The starting design is a 122-residue nanobody that sits side-on against the bacterial acyl-CoA thioester hydrolase YbgC, using its framework as well as its CDR loops.

Target sequence: MLETLTPIRVRYAETDAMGIVHHAVYPVWMELGRSEFLRAQGQGYSEWEAQGIFMSVGELKVRYRSPARYDELVQVRTWLKEAGRRRVVFGYEVTRDGQRLAEGESIHIVTGPDGRARVLPDALLAQVAGAVRS

Starting nanobody: EVQLLESGGGEVQPGGSLRLSCAASGFTLGDYTMSWYRQAPGKQREWVSVITADGKTNYAESVKGRFTISRDNAKNTLYLQMSSLRAEDTAVYYCTSATEDDEDEDELSLYWGQGTLVTVKP

Predicted structure:
């Protein structure tokens, strides 16, 4: 899969008193999109972690364009910008009815369960390398 | 020159079997990680299976238990044995070889074959 679309119905608990989704919620939505993207590649995060491979967030950027509100249906578009032995980079776009609400990028460092840097095994890298969208 | 040539595609009935082959030239395929990908009509490309240089294999959940990746190093050929085929397995199947980038050992370069069409009749 070159990209995935993950639908999210905005929950009341995600909004502030003005009915607008708090800016800190978008990274949570992006994590869900990232998880669904890897699952679409044949094995998800849980399968990678069972092999001792974790992707720790090193950097996250989010640019906010327009607000989301309670009960709206948003889509998280997720794709893979880079996949290497030591790091992986994801792109994100959050939309509502085709309108861009936010966009983002996350840089992940490949680590073991102890948090130390590791090399992504060739078998797992081959699983995602054909899905890289530059 | 690195070349990958897939063959063995064709039409098959549901529940049937096919064996795909990928003949490699210009390199020794047994030294590299080899993969199968597929792309169904109107769908995005997806990973199917991998075999590493040391012989470890893995499969996408959608094909696990039905497909088997293997290779014959003497013939420099990669295989995909497909059984219990379903309509959703209809796709162009691609063989890939992953090599390290000459300038950056942490990066991989993918070589792709031209693909072979598998059609599972409705």
């Amino acid at each position: 899969m070159l990209e995935t679309l993950t639908p999210i119905r905005v929950r009341y608990a995600e909004t502030d008193a003005m009915g607008i989704v708090h800016h800190a919620v978008y990274p949570v939505w992006m994590e869900l999109g990232r998880s669904e993207f890897l699952r679409a590649q044949g094995q998800g995060y849980s399968e990678w972690e069972a092999q001792g491979i974790f992707m720790s967030v090193g950097e996250l950027k989010v640019r906010y364009r327009s607000p989301a509100r309670y009960d709206e249906l948003v889509q998280v578009r997720t794709w893979l910008k880079e996949a290497g032995r030591r790091r992986v980079v994801f792109g994100y776009e959050v939309t509502r009815d085709g309108q861009r609400l936010a966009e983002g990028e996350s840089i992940h460092i490949v680590t073991g369960p102890d948090g130390r840097a590791r090399v992504l095994p060739d078998a797992l890298l081959a699983q995602v390398a054909g899905a890289v969208r530059s | 020159e690195v070349q990958l040539l897939e063959s063995g595609g064709g039409e098959v009935q549901p529940g049937g079997s096919l064996r795909l082959s990928c003949a490699a030239s210009g390199f020794t395929l047994g030294d590299y990680t080899m993969s199968w990908y597929r792309q169904a009509p109107g769908k995005q490309r997806e990973w199917v299976s991998v075999i590493t240089a040391d012989g470890k294999t893995n499969y996408a959940e959608s094909v696990k238990g039905r497909f088997t990746i293997s290779r014959d190093n003497a013939k420099n050929t990669l295989y995909l044995q497909m059984s219990s085929l379903r309509a959703e397995d209809t796709a162009v199947y691609y063989c890939t070889s992953a090599t390290e980038d000459d300038e950056d050992e942490d990066e991989l370069s993918l070589y792709w074959g031209q693909g072979t069409l598998v059609t599972v009749k409705p």

With each chain numbered sequentially, binder residues Y37, W47, V50, T52, L108, L110 and W112 line a target helix running from D122 to G130. CDR3 also reaches the target loop carrying R85 and R86. Elsewhere, binder N58 and E61 meet the target's G42–Q43 loop, while binder Q44 and R45 touch its N-terminus.

All structures and outcomes here come from a prediction model, not from measurement. Each design adds a mutation to the best so far, called the reference.

The first design makes L110->V in CDR3, where the leucine rests against target A129. This seems to diminish predicted affinity sharply. The model cannot place the variant reliably, so there are no new contacts to inspect. Valine is shorter and branches closer to the backbone, and it may simply fail to reach the helix.

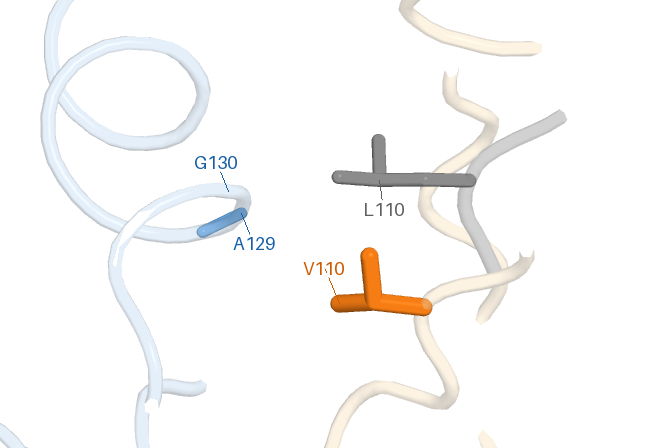
L110->V beside target A129 and G130, with the old side chain in gray, the new one in orange and target residues in blue. Each close-up shows one of several predicted models, with close polar atoms joined by dashes; the text goes by what most predictions agree on, which may be fewer bonds.

D106->Y replaces a CDR3 aspartate that shares a backbone hydrogen bond with target R85 and lies against target R86 in a salt bridge. With the mutation applied, binding is predicted to be reduced. No dependable pose emerges, but a bulky, neutral ring is plausibly a poor substitute for a small acid beside these arginines.

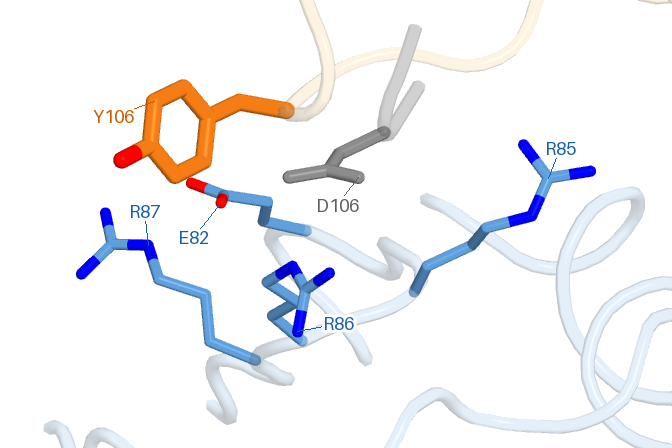
D106->Y laid onto the reference's pose, with target E82, R85, R86 and R87.

In CDR1, T33->N changes a threonine that only grazes target D122 and A126. The variant probably binds much less strongly, according to the model. Its placement is uncertain, and such light contacts do little to explain so large an effect.

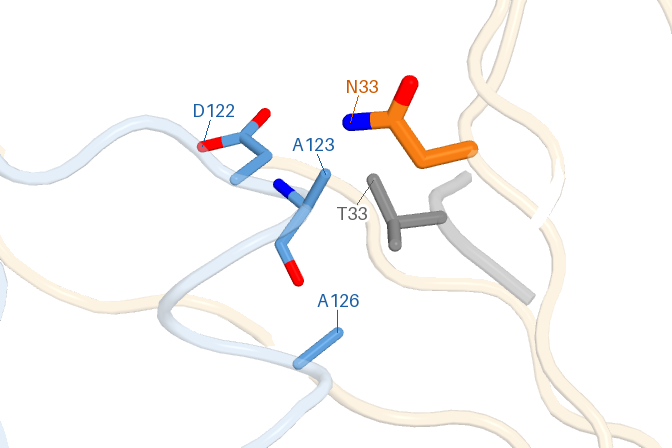
T33->N with target D122, A123 and A126.

D106->A trims the aspartate facing target R85 and R86 to a methyl group. Against this target, the variant is computed to be a far worse binder than the reference. It too lacks a trustworthy pose. Since both a small and a large replacement fall short, the likely issue is the loss of aspartate's charge or hydrogen bonding.

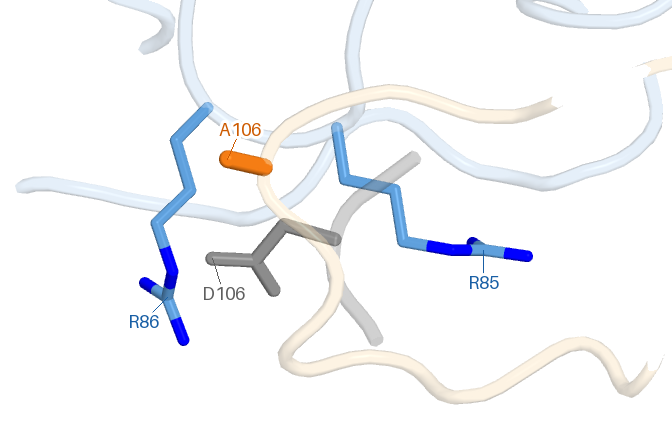
D106->A next to target R85 and R86.

V50->L lengthens a CDR2 side chain that sits against target A123. In short, the prediction is a major setback. The model settles on no clear arrangement, though one reasonable reading is that the helix lies too close to leave room for leucine.

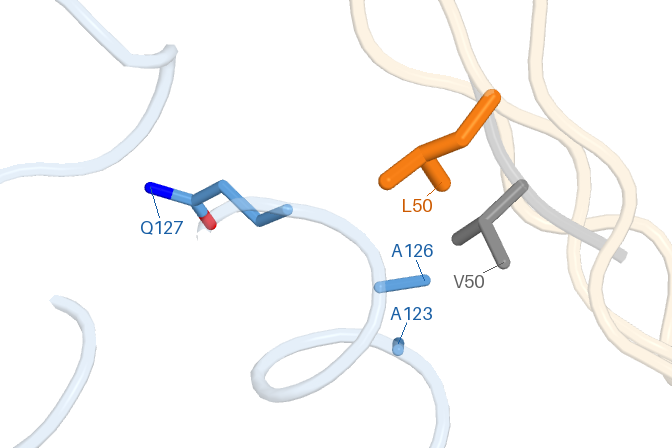
V50->L facing target A123, A126 and Q127.

E100->N swaps a CDR3 glutamate, salt-bridged to target R85, for a shorter, neutral amide. The binder with this mutation is predicted to outbind the starting design and becomes the reference. N100 only brushes R85, but binder L108 now packs against target A129. Giving up the salt bridge may let CDR3 settle more snugly on the helix.

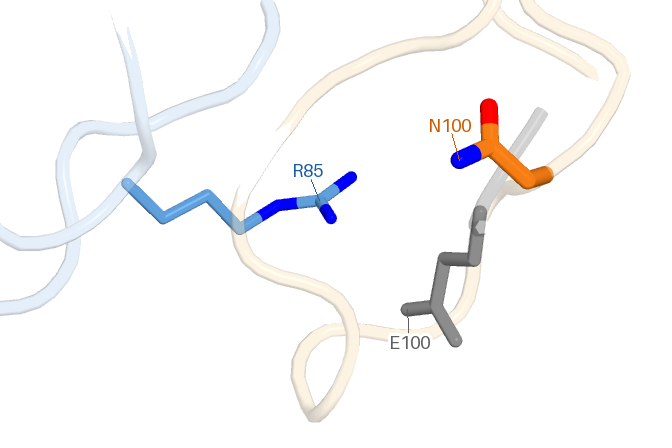
E100->N alongside target R85.

Next comes K56->V, at a CDR2 lysine with no consistent target contact. It seems to enhance modelled affinity, so the reference now carries E100->N + K56->V. The valine lightly touches target A123, and binder W47 gains packing against target Q43. Meanwhile, binder Q44 and R45 let go of target M1, and Q44 loses its hydrogen bond to the backbone of target L2. These scattered changes suggest a small shift in how the nanobody sits, which may matter more than the valine's own contact.

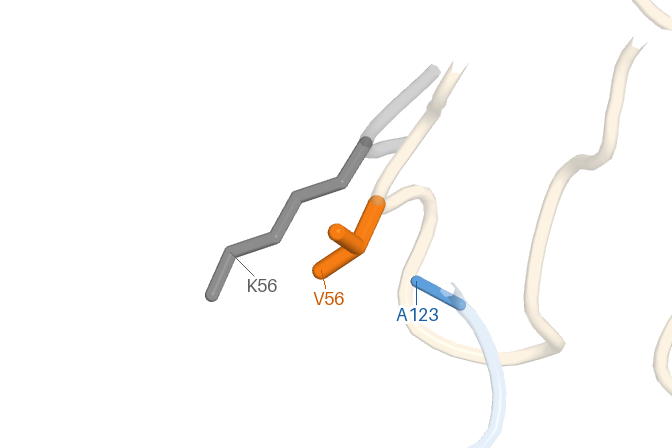
K56->V near target A123.

T33->A removes the hydroxyl from a threonine that, in the current reference, hydrogen-bonds to target D122. With alanine in place, binding is expected to be greatly reduced. A33 still touches D122 but cannot make that bond. Binder W47 loses its packing on target Q43, and binder N58 loses its hydrogen bonds to target Q43 and Q51, while the earlier N-terminal contacts return. Threonine may therefore help set the position of the wider binding face.

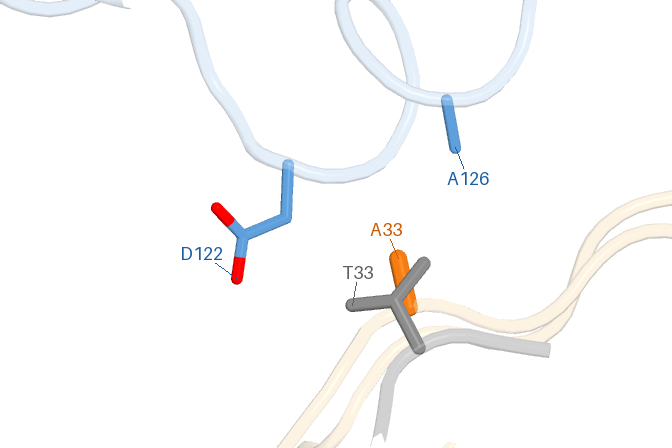
T33->A with target D122 and A126.

T33->P puts proline in place of the same partner of target D122. The model suggests that this variant probably binds far less strongly, and it offers no reliable pose. Proline lacks both the hydroxyl and the backbone NH, and could distort the local fold. With asparagine and alanine also faring badly, threonine's compact, branched, polar side chain looks hard to replace.

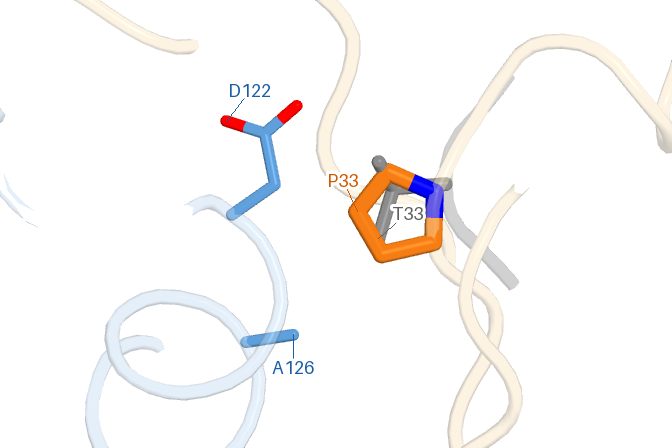
T33->P beside target D122 and A126.

N58->D turns the CDR2 amide that hydrogen-bonds to target Q43 and Q51 into an acid of nearly the same shape. For this target, the result is a much worse predicted binder than the reference. D58 keeps the bond to Q43 but not to Q51. Binder W47 and E61 also stop packing against Q43, and the N-terminal contacts reappear. Asparagine's side chain can both donate and accept hydrogen bonds, whereas aspartate's only accepts, which may be why it cannot bridge the glutamines.

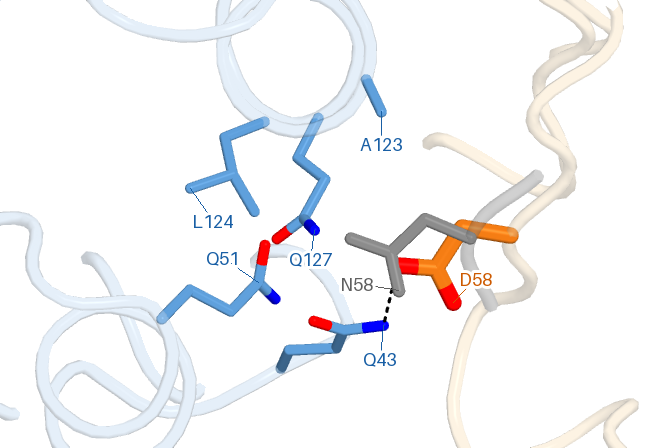
N58->D among target Q43, Q51, A123, L124 and Q127.

N58->Y replaces that bridge between target Q43 and Q51 with an aromatic ring. The computed verdict is a large setback. Tyrosine makes neither hydrogen bond and leans on target A123 instead. Binder W47 and Y59 lose contacts with target Q43, and binder T52 comes away from target D122. The new packing apparently cannot make up for the disrupted polar network.

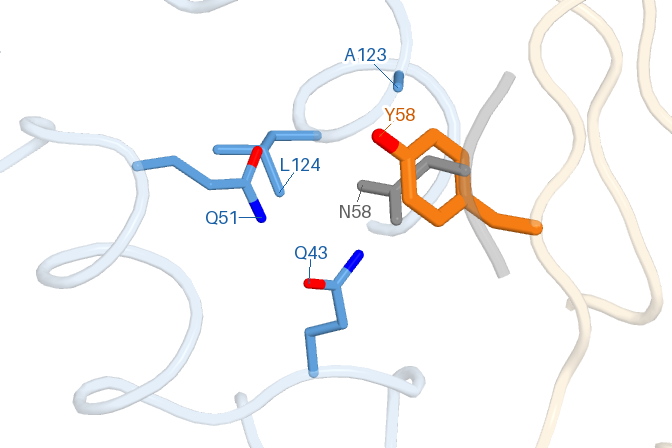
N58->Y with target Q43, Q51, A123 and L124.

Back in CDR3, E105->P alters a glutamate that hydrogen-bonds to target R85 through its backbone. The binder with proline outbinds the reference in the prediction, and the mutation is carried forward. The backbone bond survives, while binder N100 gains a hydrogen bond to R85, binder D106 packs against that arginine, and binder E107 meets target A83. Proline restricts the backbone and may hold CDR3 in a shape that suits this target loop. There are losses too: D106 leaves target G84, and binder T33 no longer hydrogen-bonds to target D122, so that bond alone is unlikely to explain the preference for threonine.

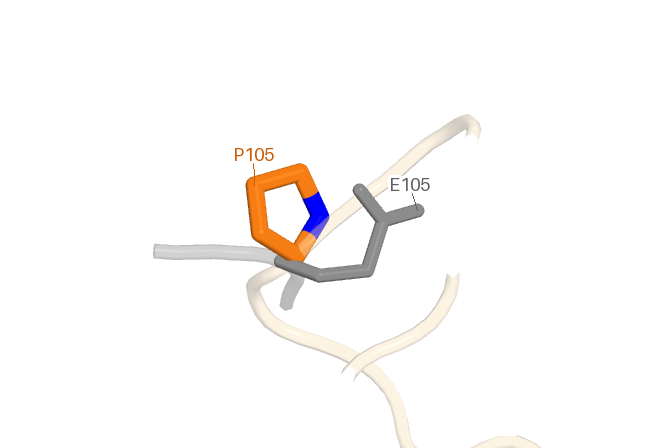
E105->P, with no target residue close enough to be drawn.

N58->K brings a long, positively charged side chain to the site where asparagine links target Q43 and Q51. This seems to diminish predicted affinity severely. The complex is too uncertain to read, but lysine's length and its inability to accept hydrogen bonds would both fit the idea that this position needs a short amide.

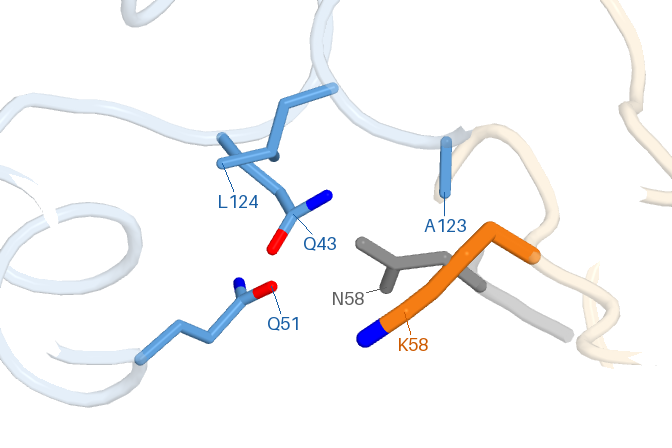
N58->K near target Q43, Q51, A123 and L124.

T52->G removes a CDR2 side chain nestled against target D122 and A123. With this change applied, modelled binding is reduced. Glycine makes no lasting contact with the target, so lost packing is the simplest explanation, perhaps compounded by a floppier loop.

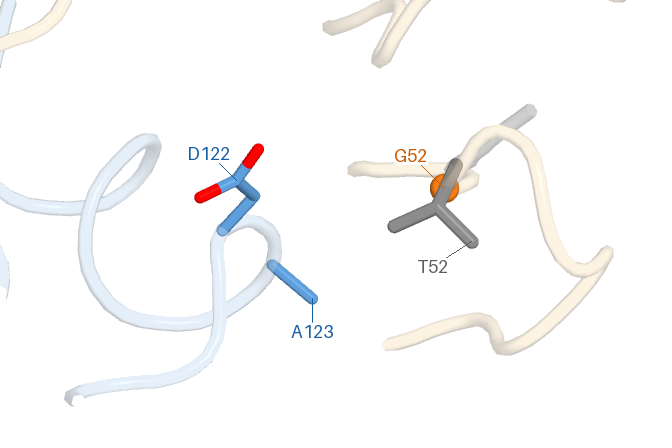
T52->G opposite target D122 and A123.

E107->K reverses the charge of a CDR3 glutamate that touches target A83 and lies near the similarly negative target E82. The variant probably binds about as strongly, by the model's estimate, and the reference stays unchanged. Lysine does pack against E82 and form a salt bridge with it. The contacts do not explain why this brings no gain, although surface salt bridges often add little because water competes for both charges.

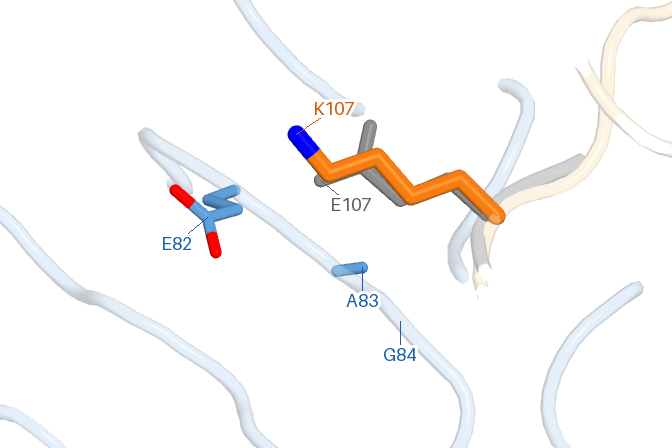
E107->K with target E82, A83 and G84.

The best design of the series is E100->N + K56->V + E105->P. It has a confidently modelled interface and is predicted to bind far better than the start.

Final nanobody: EVQLLESGGGEVQPGGSLRLSCAASGFTLGDYTMSWYRQAPGKQREWVSVITADGVTNYAESVKGRFTISRDNAKNTLYLQMSSLRAEDTAVYYCTSATNDDEDPDELSLYWGQGTLVTVKP

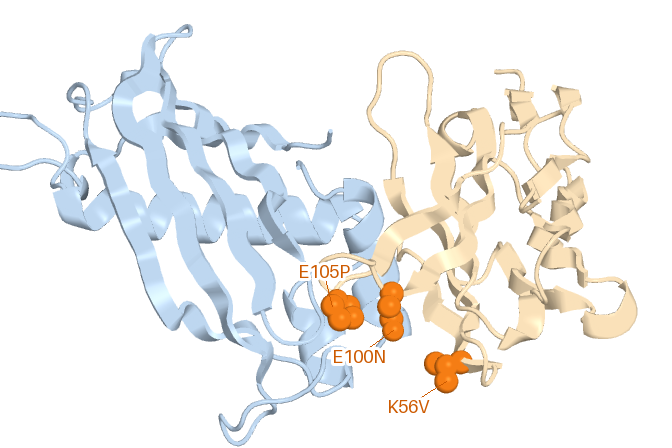
The whole final complex, with the target in pale blue, the binder in pale orange and the side chains that differ from the start as orange spheres.

For this target, the predictions favor a closely fitted surface along its D122–G130 helix. On the binder, that means threonine at 33 and 52, a compact valine at 50 and leucine's reach at 110. Binder Y37, W47, L108 and W112 complete that surface, though their roles are untested by mutation. At its edge, valine is preferred to lysine at binder position 56, and asparagine at 58 is favored for linking target Q43 and Q51.

At the target's R85–R86 loop, the predictions favor a CDR3 with neutral asparagine at 100, proline at 105 and aspartate at 106, making much of its contact through backbone hydrogen bonds. Charge pairing alone is a poor guide, since the design improves without the salt bridge at binder position 100 and gains nothing from one at 107. The binder changes to avoid are enlarging V50, shortening L110, stripping T52 of its side chain, and replacing T33, N58 or D106.